User: The target is a bacterial nucleotide-binding protein with this sequence: MITSVDTNIILDLLIPGEPFSESSKVLLDRHLAKGKLIICEVVFAELAAGFPTEEELGCFLADTGMKVVSSNDRALFLAGSRWAEYSRRSARSRLLCGKCGHAFEVSCPECGTILGKRLHVLADFLIGAHALVQADCLLSRDLGLYRTYFADLKVVNSI
The starting nanobody, numbered sequentially like the target, is: DVQLVESGGGLVQPGGSLRLSCAASGDILSFDAMGWYRQAPGKQRELVATIARKGTTNYADSVKGRFTISRDNAKNTVYLQMNSLRPEDTAVYYCNAELTDDEGIYTEYWGQGTLVTVSS

Here is the predicted structure of the unmutated complex.
Amino acid sequence: MITSVDTNIILDLLIPGEPFSESSKVLLDRHLAKGKLIICEVVFAELAAGFPTEEELGCFLADTGMKVVSSNDRALFLAGSRWAEYSRRSARSRLLCGKCGHAFEVSCPECGTILGKRLHVLADFLIGAHALVQADCLLSRDLGLYRTYFADLKVVNSI
Amino acid sequence: DVQLVESGGGLVQPGGSLRLSCAASGDILSFDAMGWYRQAPGKQRELVATIARKGTTNYADSVKGRFTISRDNAKNTVYLQMNSLRPEDTAVYYCNAELTDDEGIYTEYWGQGTLVTVSS
């Protein structure tokens, strides 16, 4: 069994006091015992933001048994296709106040262009498509976009 | 409610063959994976082989080239073909199924086991 791992599962191991650290550790240990753990290049890049050197990240991946497997052309095309579907459904950009939840639109004060959020979700589509094409399941605490746009992907959240 | 029932265990001479079967009470394509584990007396349970829903197989190094996992989706059955059996293959063999539900909750199911004895 080949298991792809999302960044949030790995961060549960790295951040002290994370409430999900034991659940994520058990999931990783069980799936490693039954096959291979892989990460895509997007997950590698996200993890790299938290490591001082490439060598330290490489040692962490080796110690945890995770291997980097780059996205192939089929995974990349699928990511674009599912992202295009999301973009068509999500025509308007809205920000939510973190305190009261009020929804509002933001425009550029220079040109009046309404600012959008579409590009900040492309990483999730790359991760989901890589897992669907090149793995058997994805370990992730976030079911959100995967449930809607990758219904054909098995996403393992918890025990 | 998932039930797994193993069969096909027995006594066999070294170099012989056996085929184990695991009948599932539900649709085996709903599982993430199914597999075989074994436990020899005084040892930890170890992976033998897995087959994922999409057909990806994985084998323990000790059985590669001798054992083959397969399935019959119509019969909801997973098989382990064991060839070139050795005395060290003597163990209780357990069927396993892995299921992730619509909320992402991971569960494992186990059969009761079938004994394989390789002895002259």

Model: All structures and binding effects discussed here come from computation rather than experiment.

User: What does N58H/I105T do to the nanobody?

Model: Predicted affinity decreases sharply. Originally, N58 in CDR2 hydrogen-bonds to the backbone of target K34, and I105 in CDR3 grazes target S158 and I159. The candidate has no reliable modelled placement, so contacts cannot explain the loss. The starting design stays.

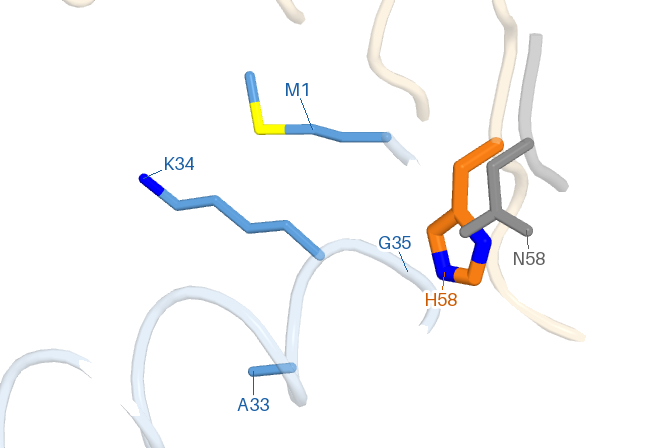
N58H near target M1, A33, K34 and G35, with the old side chain gray, the new one orange and target residues blue. Each close-up shows one of several predicted models, with close polar atoms joined by dashes; the text counts only contacts that most of the models share.

User: What about T100I/E103S/I105T/Y106E, all in CDR3?

Model: Predicted affinity increases, making this the best design so far. Y106 lay against the target helix bearing H31 and K34. E106 forms salt bridges with target R30 and K34 and hydrogen-bonds to H31, so an acid plausibly suits this basic patch. Along the target's C-terminal tail, I100 adds nonpolar contact with K154, while S103 and T105 replace glancing contacts with hydrogen bonds to N157 and S158. No single mutation can take the credit.

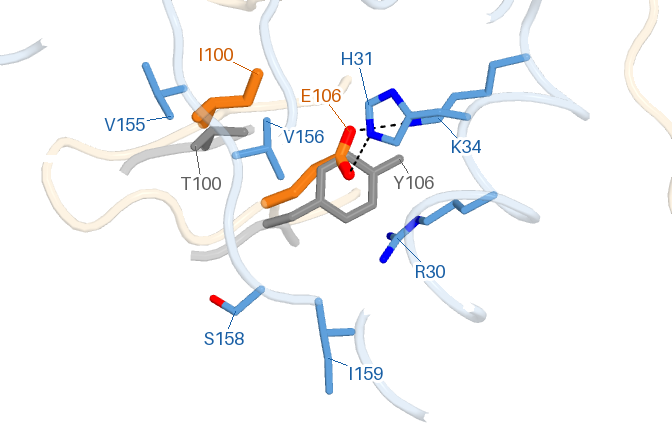
Y106E and T100I with target R30, H31, K34, V156 and S158.

User: Building on that, how does E98W/G104P fare?

Model: It is much less likely to bind, by the model, and is dropped. In CDR3, E98 had a salt bridge with target K34, and G104 made backbone hydrogen bonds with target N157 and S158. No dependable pose emerges, but tryptophan removes the charge and proline lacks a backbone NH, so either could be responsible.

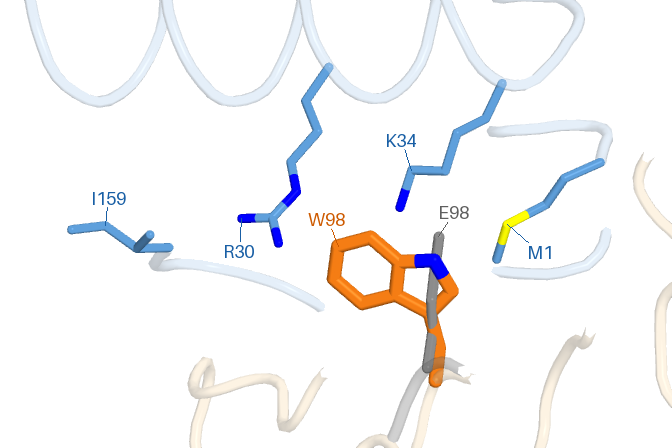
E98W, laid onto the earlier design's pose, near target M1, R30, K34 and I159.

User: And R53W/G104M?

Model: The pair is predicted to diminish binding greatly and is not kept. R53 in CDR2 sat near target K154, a like charge, so removing it might seem helpful, but the model cannot place this candidate with confidence. Either bulky replacement may fit poorly, and G104 is again lost.

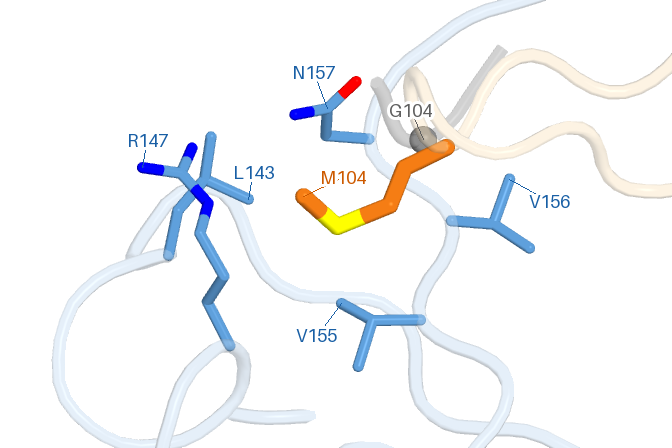
G104M near target L143, R147, V156 and N157.

User: What happens with N58H alone?

Model: Predicted affinity is higher, and H58 joins the best design so far. The hydrogen bond to target K34's backbone goes, but the ring rests against both K34 and G35, which may more than compensate. Both mutations of the first candidate are now present, so their effect seems to depend on the surrounding CDR3 sequence.

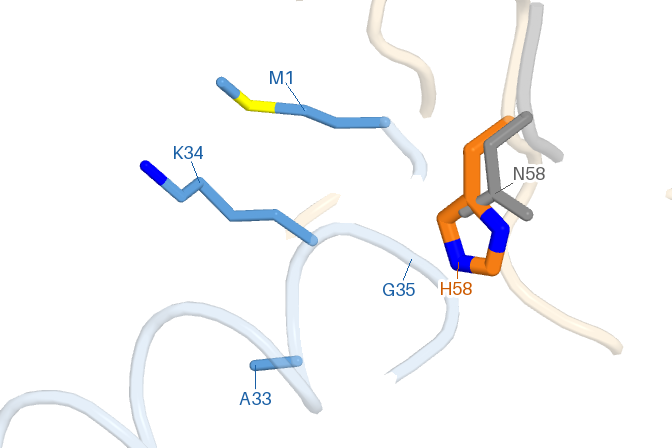
N58H beside target M1, A33, K34 and G35.

User: How about T56L in CDR2?

Model: Predicted affinity falls steeply, so T56 stays. Threonine touched target I2 and hydrogen-bonded to target D136. Leucine cannot make that bond and only brushes both residues. Elsewhere, binder T50 gains a hydrogen bond to target M1, and binder S103 loses its bond to target N157. Position 56 appears to need a polar group facing the aspartate.

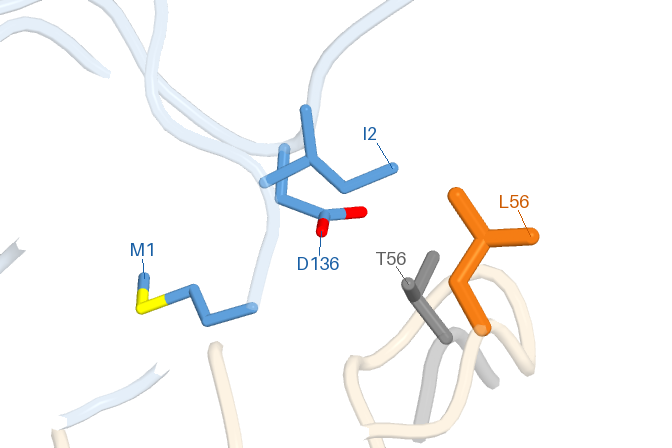
T56L with target M1, I2 and D136.

User: What if I100T/E106Y restores those two original residues?

Model: The model makes binding far less likely, so I100 and E106 remain. T100 still touches target V156 but loses K154. Y106 hydrogen-bonds to target K34 but gives up the salt bridges and the bond to H31. This suggests the pair matters to the earlier gain, without separating their shares.

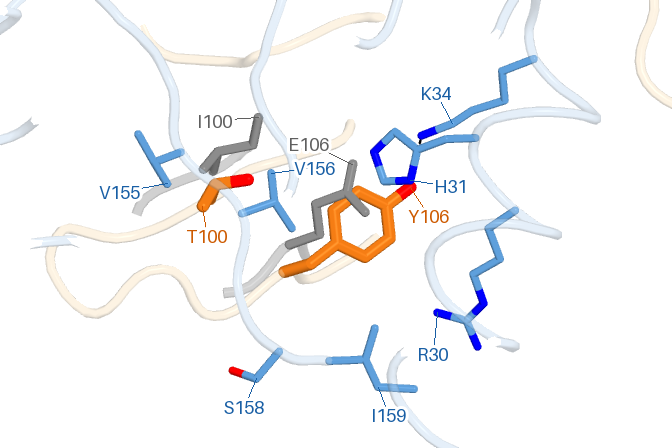
E106Y and I100T with target R30, H31, K34, V156 and S158.

User: What does K54N/T105G give?

Model: A large decrease in predicted affinity, so it is set aside. K54 in CDR2 hydrogen-bonded to the backbone of target L132 and A135, and binder T105 to target S158. Asparagine has less reach and glycine has no hydroxyl, but with the pose uncertain, those explanations are guesses.

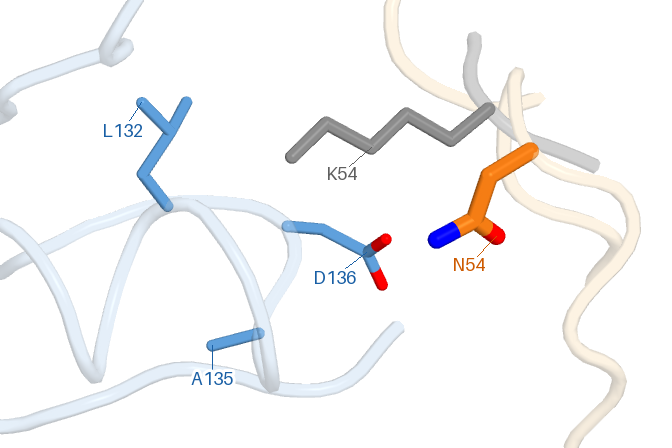
K54N near target L132, A135 and D136.

User: And K54R/T105D at the same positions?

Model: Predicted affinity is lower, and neither mutation is kept. R54 bonds to the backbone of target V133 and A135 and forms a salt bridge with D136, while D105 still bonds to target S158. However, binder T56 loses its hydrogen bond to D136, and S103 and G104 lose backbone bonds to the target's tail. Those losses may outweigh the new salt bridge.

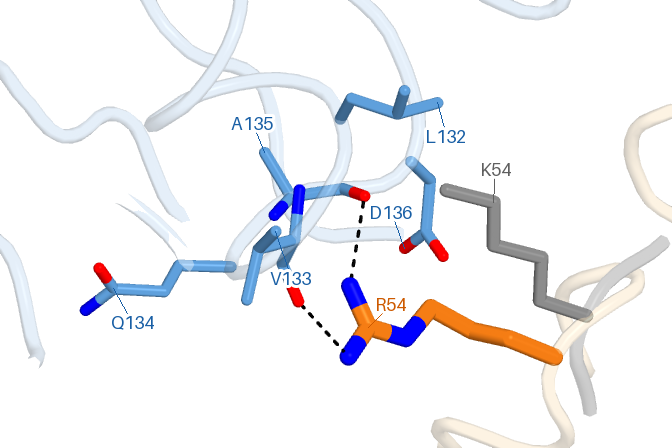
K54R with target L132, V133, A135 and D136.

User: How do the smaller residues of K54A/T105S do?

Model: They are predicted to diminish binding severely and are discarded. S105 preserves the hydrogen bond to target S158, but A54 makes no lasting contact, and binder T56 again loses its bond to target D136. That points toward position 54, although neither mutation is isolated.

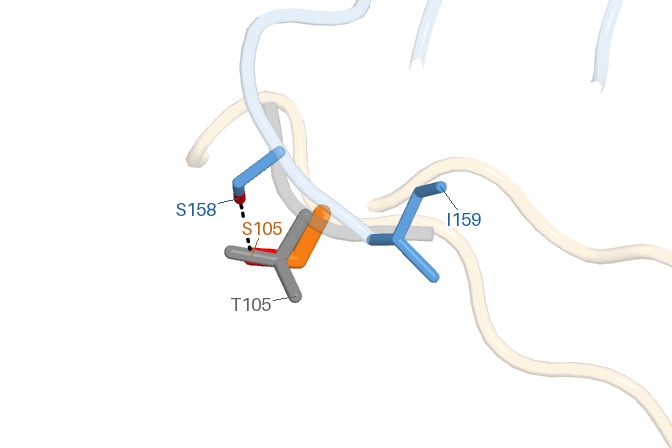
T105S beside target S158 and I159.

User: What about T50D/T56N in CDR2?

Model: This is predicted to boost binding and becomes the best design so far. Position 50 moves its hydrogen bond from the backbone of target K34 to that of M1. N56 keeps the contact with target I2 and the hydrogen bond to D136, and also nestles against that aspartate. This fits a polar preference at 56, though either mutation could drive the gain.

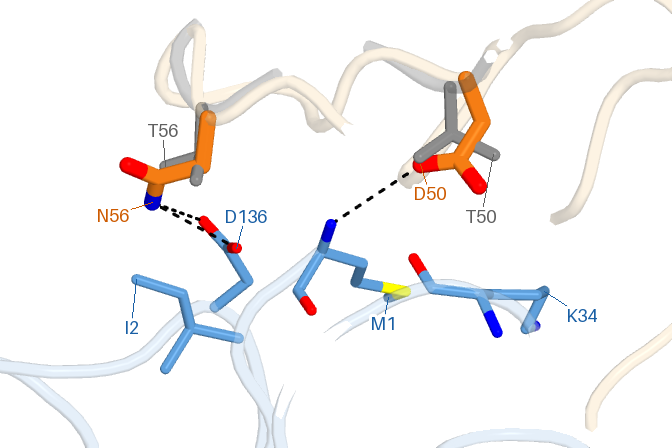
T56N and T50D with target M1, I2, K34 and D136.

User: How does D50S/E98D/G104A/E108P compare with that?

Model: Its predicted affinity is far lower, so it is not adopted. S50 loses the hydrogen bond to target M1, and P108 in CDR3 loses the salt bridge to target R30, while D98 still pairs with target K34. A104 gains contact with target L143, V156 and N157 but loses the backbone bond to S158, and binder S103 and T105 lose their bonds to the tail. A methyl group may disturb that close fit, but the blame cannot be assigned.

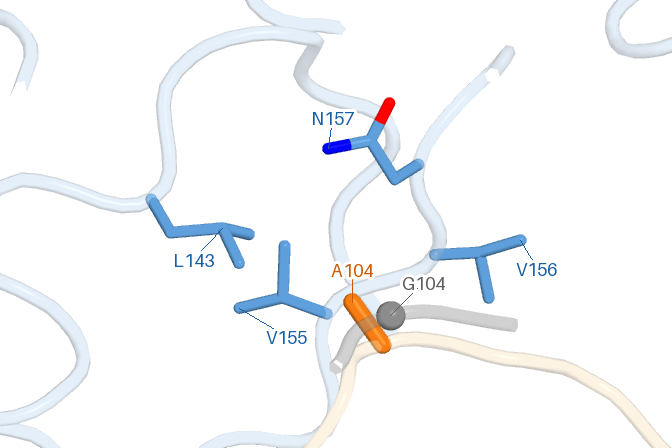
G104A among target L143, V155, V156 and N157.

User: And D50T/N56S/E98D/T105D?

Model: Predicted affinity drops heavily, leaving the best design so far unchanged. T50, S56 and D98 retain polar links to target M1, D136 and K34 respectively, but the smaller S56 and D98 lose their snug contacts. D105 no longer holds target S158, and binder G104 and E106 lose their backbone bonds to it. A looser grip on the tail is one plausible cause.

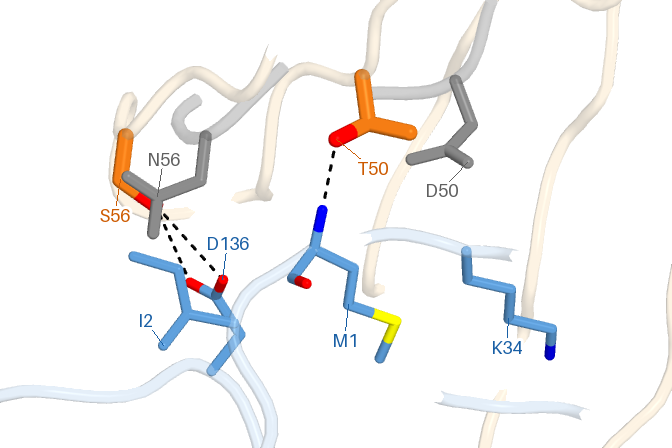
N56S and D50T with target M1, I2, K34 and D136.

User: What comes of A52M/E98T?

Model: The candidate is more likely to bind, by the model, and is now the best design so far. M52 in CDR2 lies against target M1 and D136 as alanine did, perhaps filling the space better. T98 replaces the salt bridge to target K34 with a hydrogen bond. Binder H58 now contacts target M1 and I2 and bonds to D136, while binder K54 loses its backbone bonds and N56 leaves I2. The gain may reflect this resettling of CDR2 rather than either side chain alone.

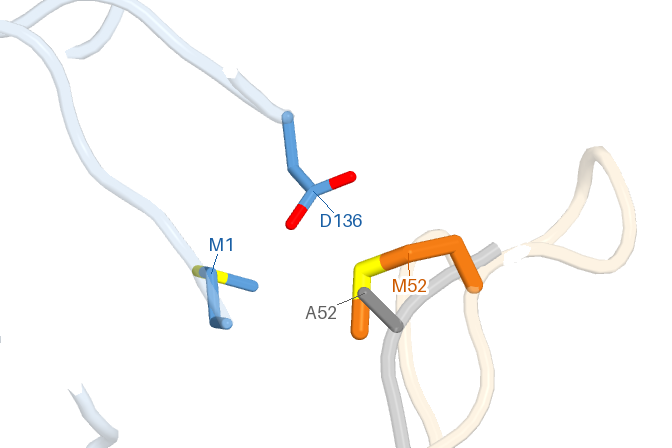
A52M beside target M1 and D136.

User: What does M52L do from there?

Model: Predicted affinity is essentially unchanged, and M52 is retained. L52 still touches target D136, but both it and binder H58 lose contact with target M1. Those contacts seem to matter little here.

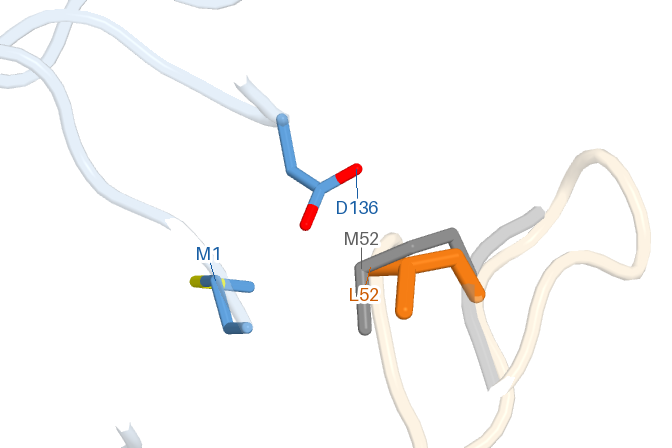
M52L beside target M1 and D136.

User: Which design is best overall?

Model: The one carrying T50D/A52M/T56N/N58H/E98T/T100I/E103S/I105T/Y106E, with a confidently modelled interface and far higher predicted affinity than the start.

Its sequence is: DVQLVESGGGLVQPGGSLRLSCAASGDILSFDAMGWYRQAPGKQRELVADIMRKGNTHYADSVKGRFTISRDNAKNTVYLQMNSLRPEDTAVYYCNATLIDDSGTETEYWGQGTLVTVSS

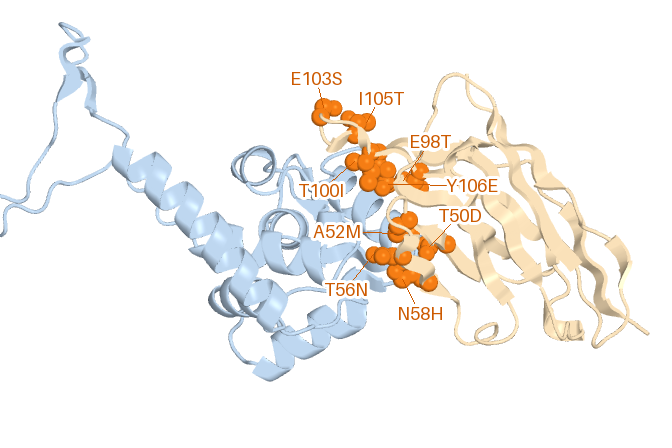
The whole final complex, with the target pale blue, the binder pale orange and side chains that differ from the start as orange spheres.

User: What does this target want from a binder?

Model: The predictions favor a CDR3 that follows the target's tail from K154 to I159 through backbone hydrogen bonds, with hydrophobic I100, small S103, glycine at 104 and a threonine hydroxyl at 105. Binder D32 in CDR1 pairs with target K154. The target's basic helix, with R30, H31 and K34, suits glutamates at binder 106 and 108, while neutral threonine serves at 98.

Around target M1, I2 and D136, the predictions favor aspartate at binder 50, methionine or leucine at 52, hydrogen-bonding asparagine at 56 and, with this CDR3, histidine at 58.

The clearest thing to avoid is leucine at 56. Restoring T100 and Y106 together is also disfavored. Replacing binder G104, K54 or T105 loses predicted affinity in every candidate that does so, but always alongside other mutations, so those warnings are less certain, especially as K54's hydrogen bonds are absent from the final design.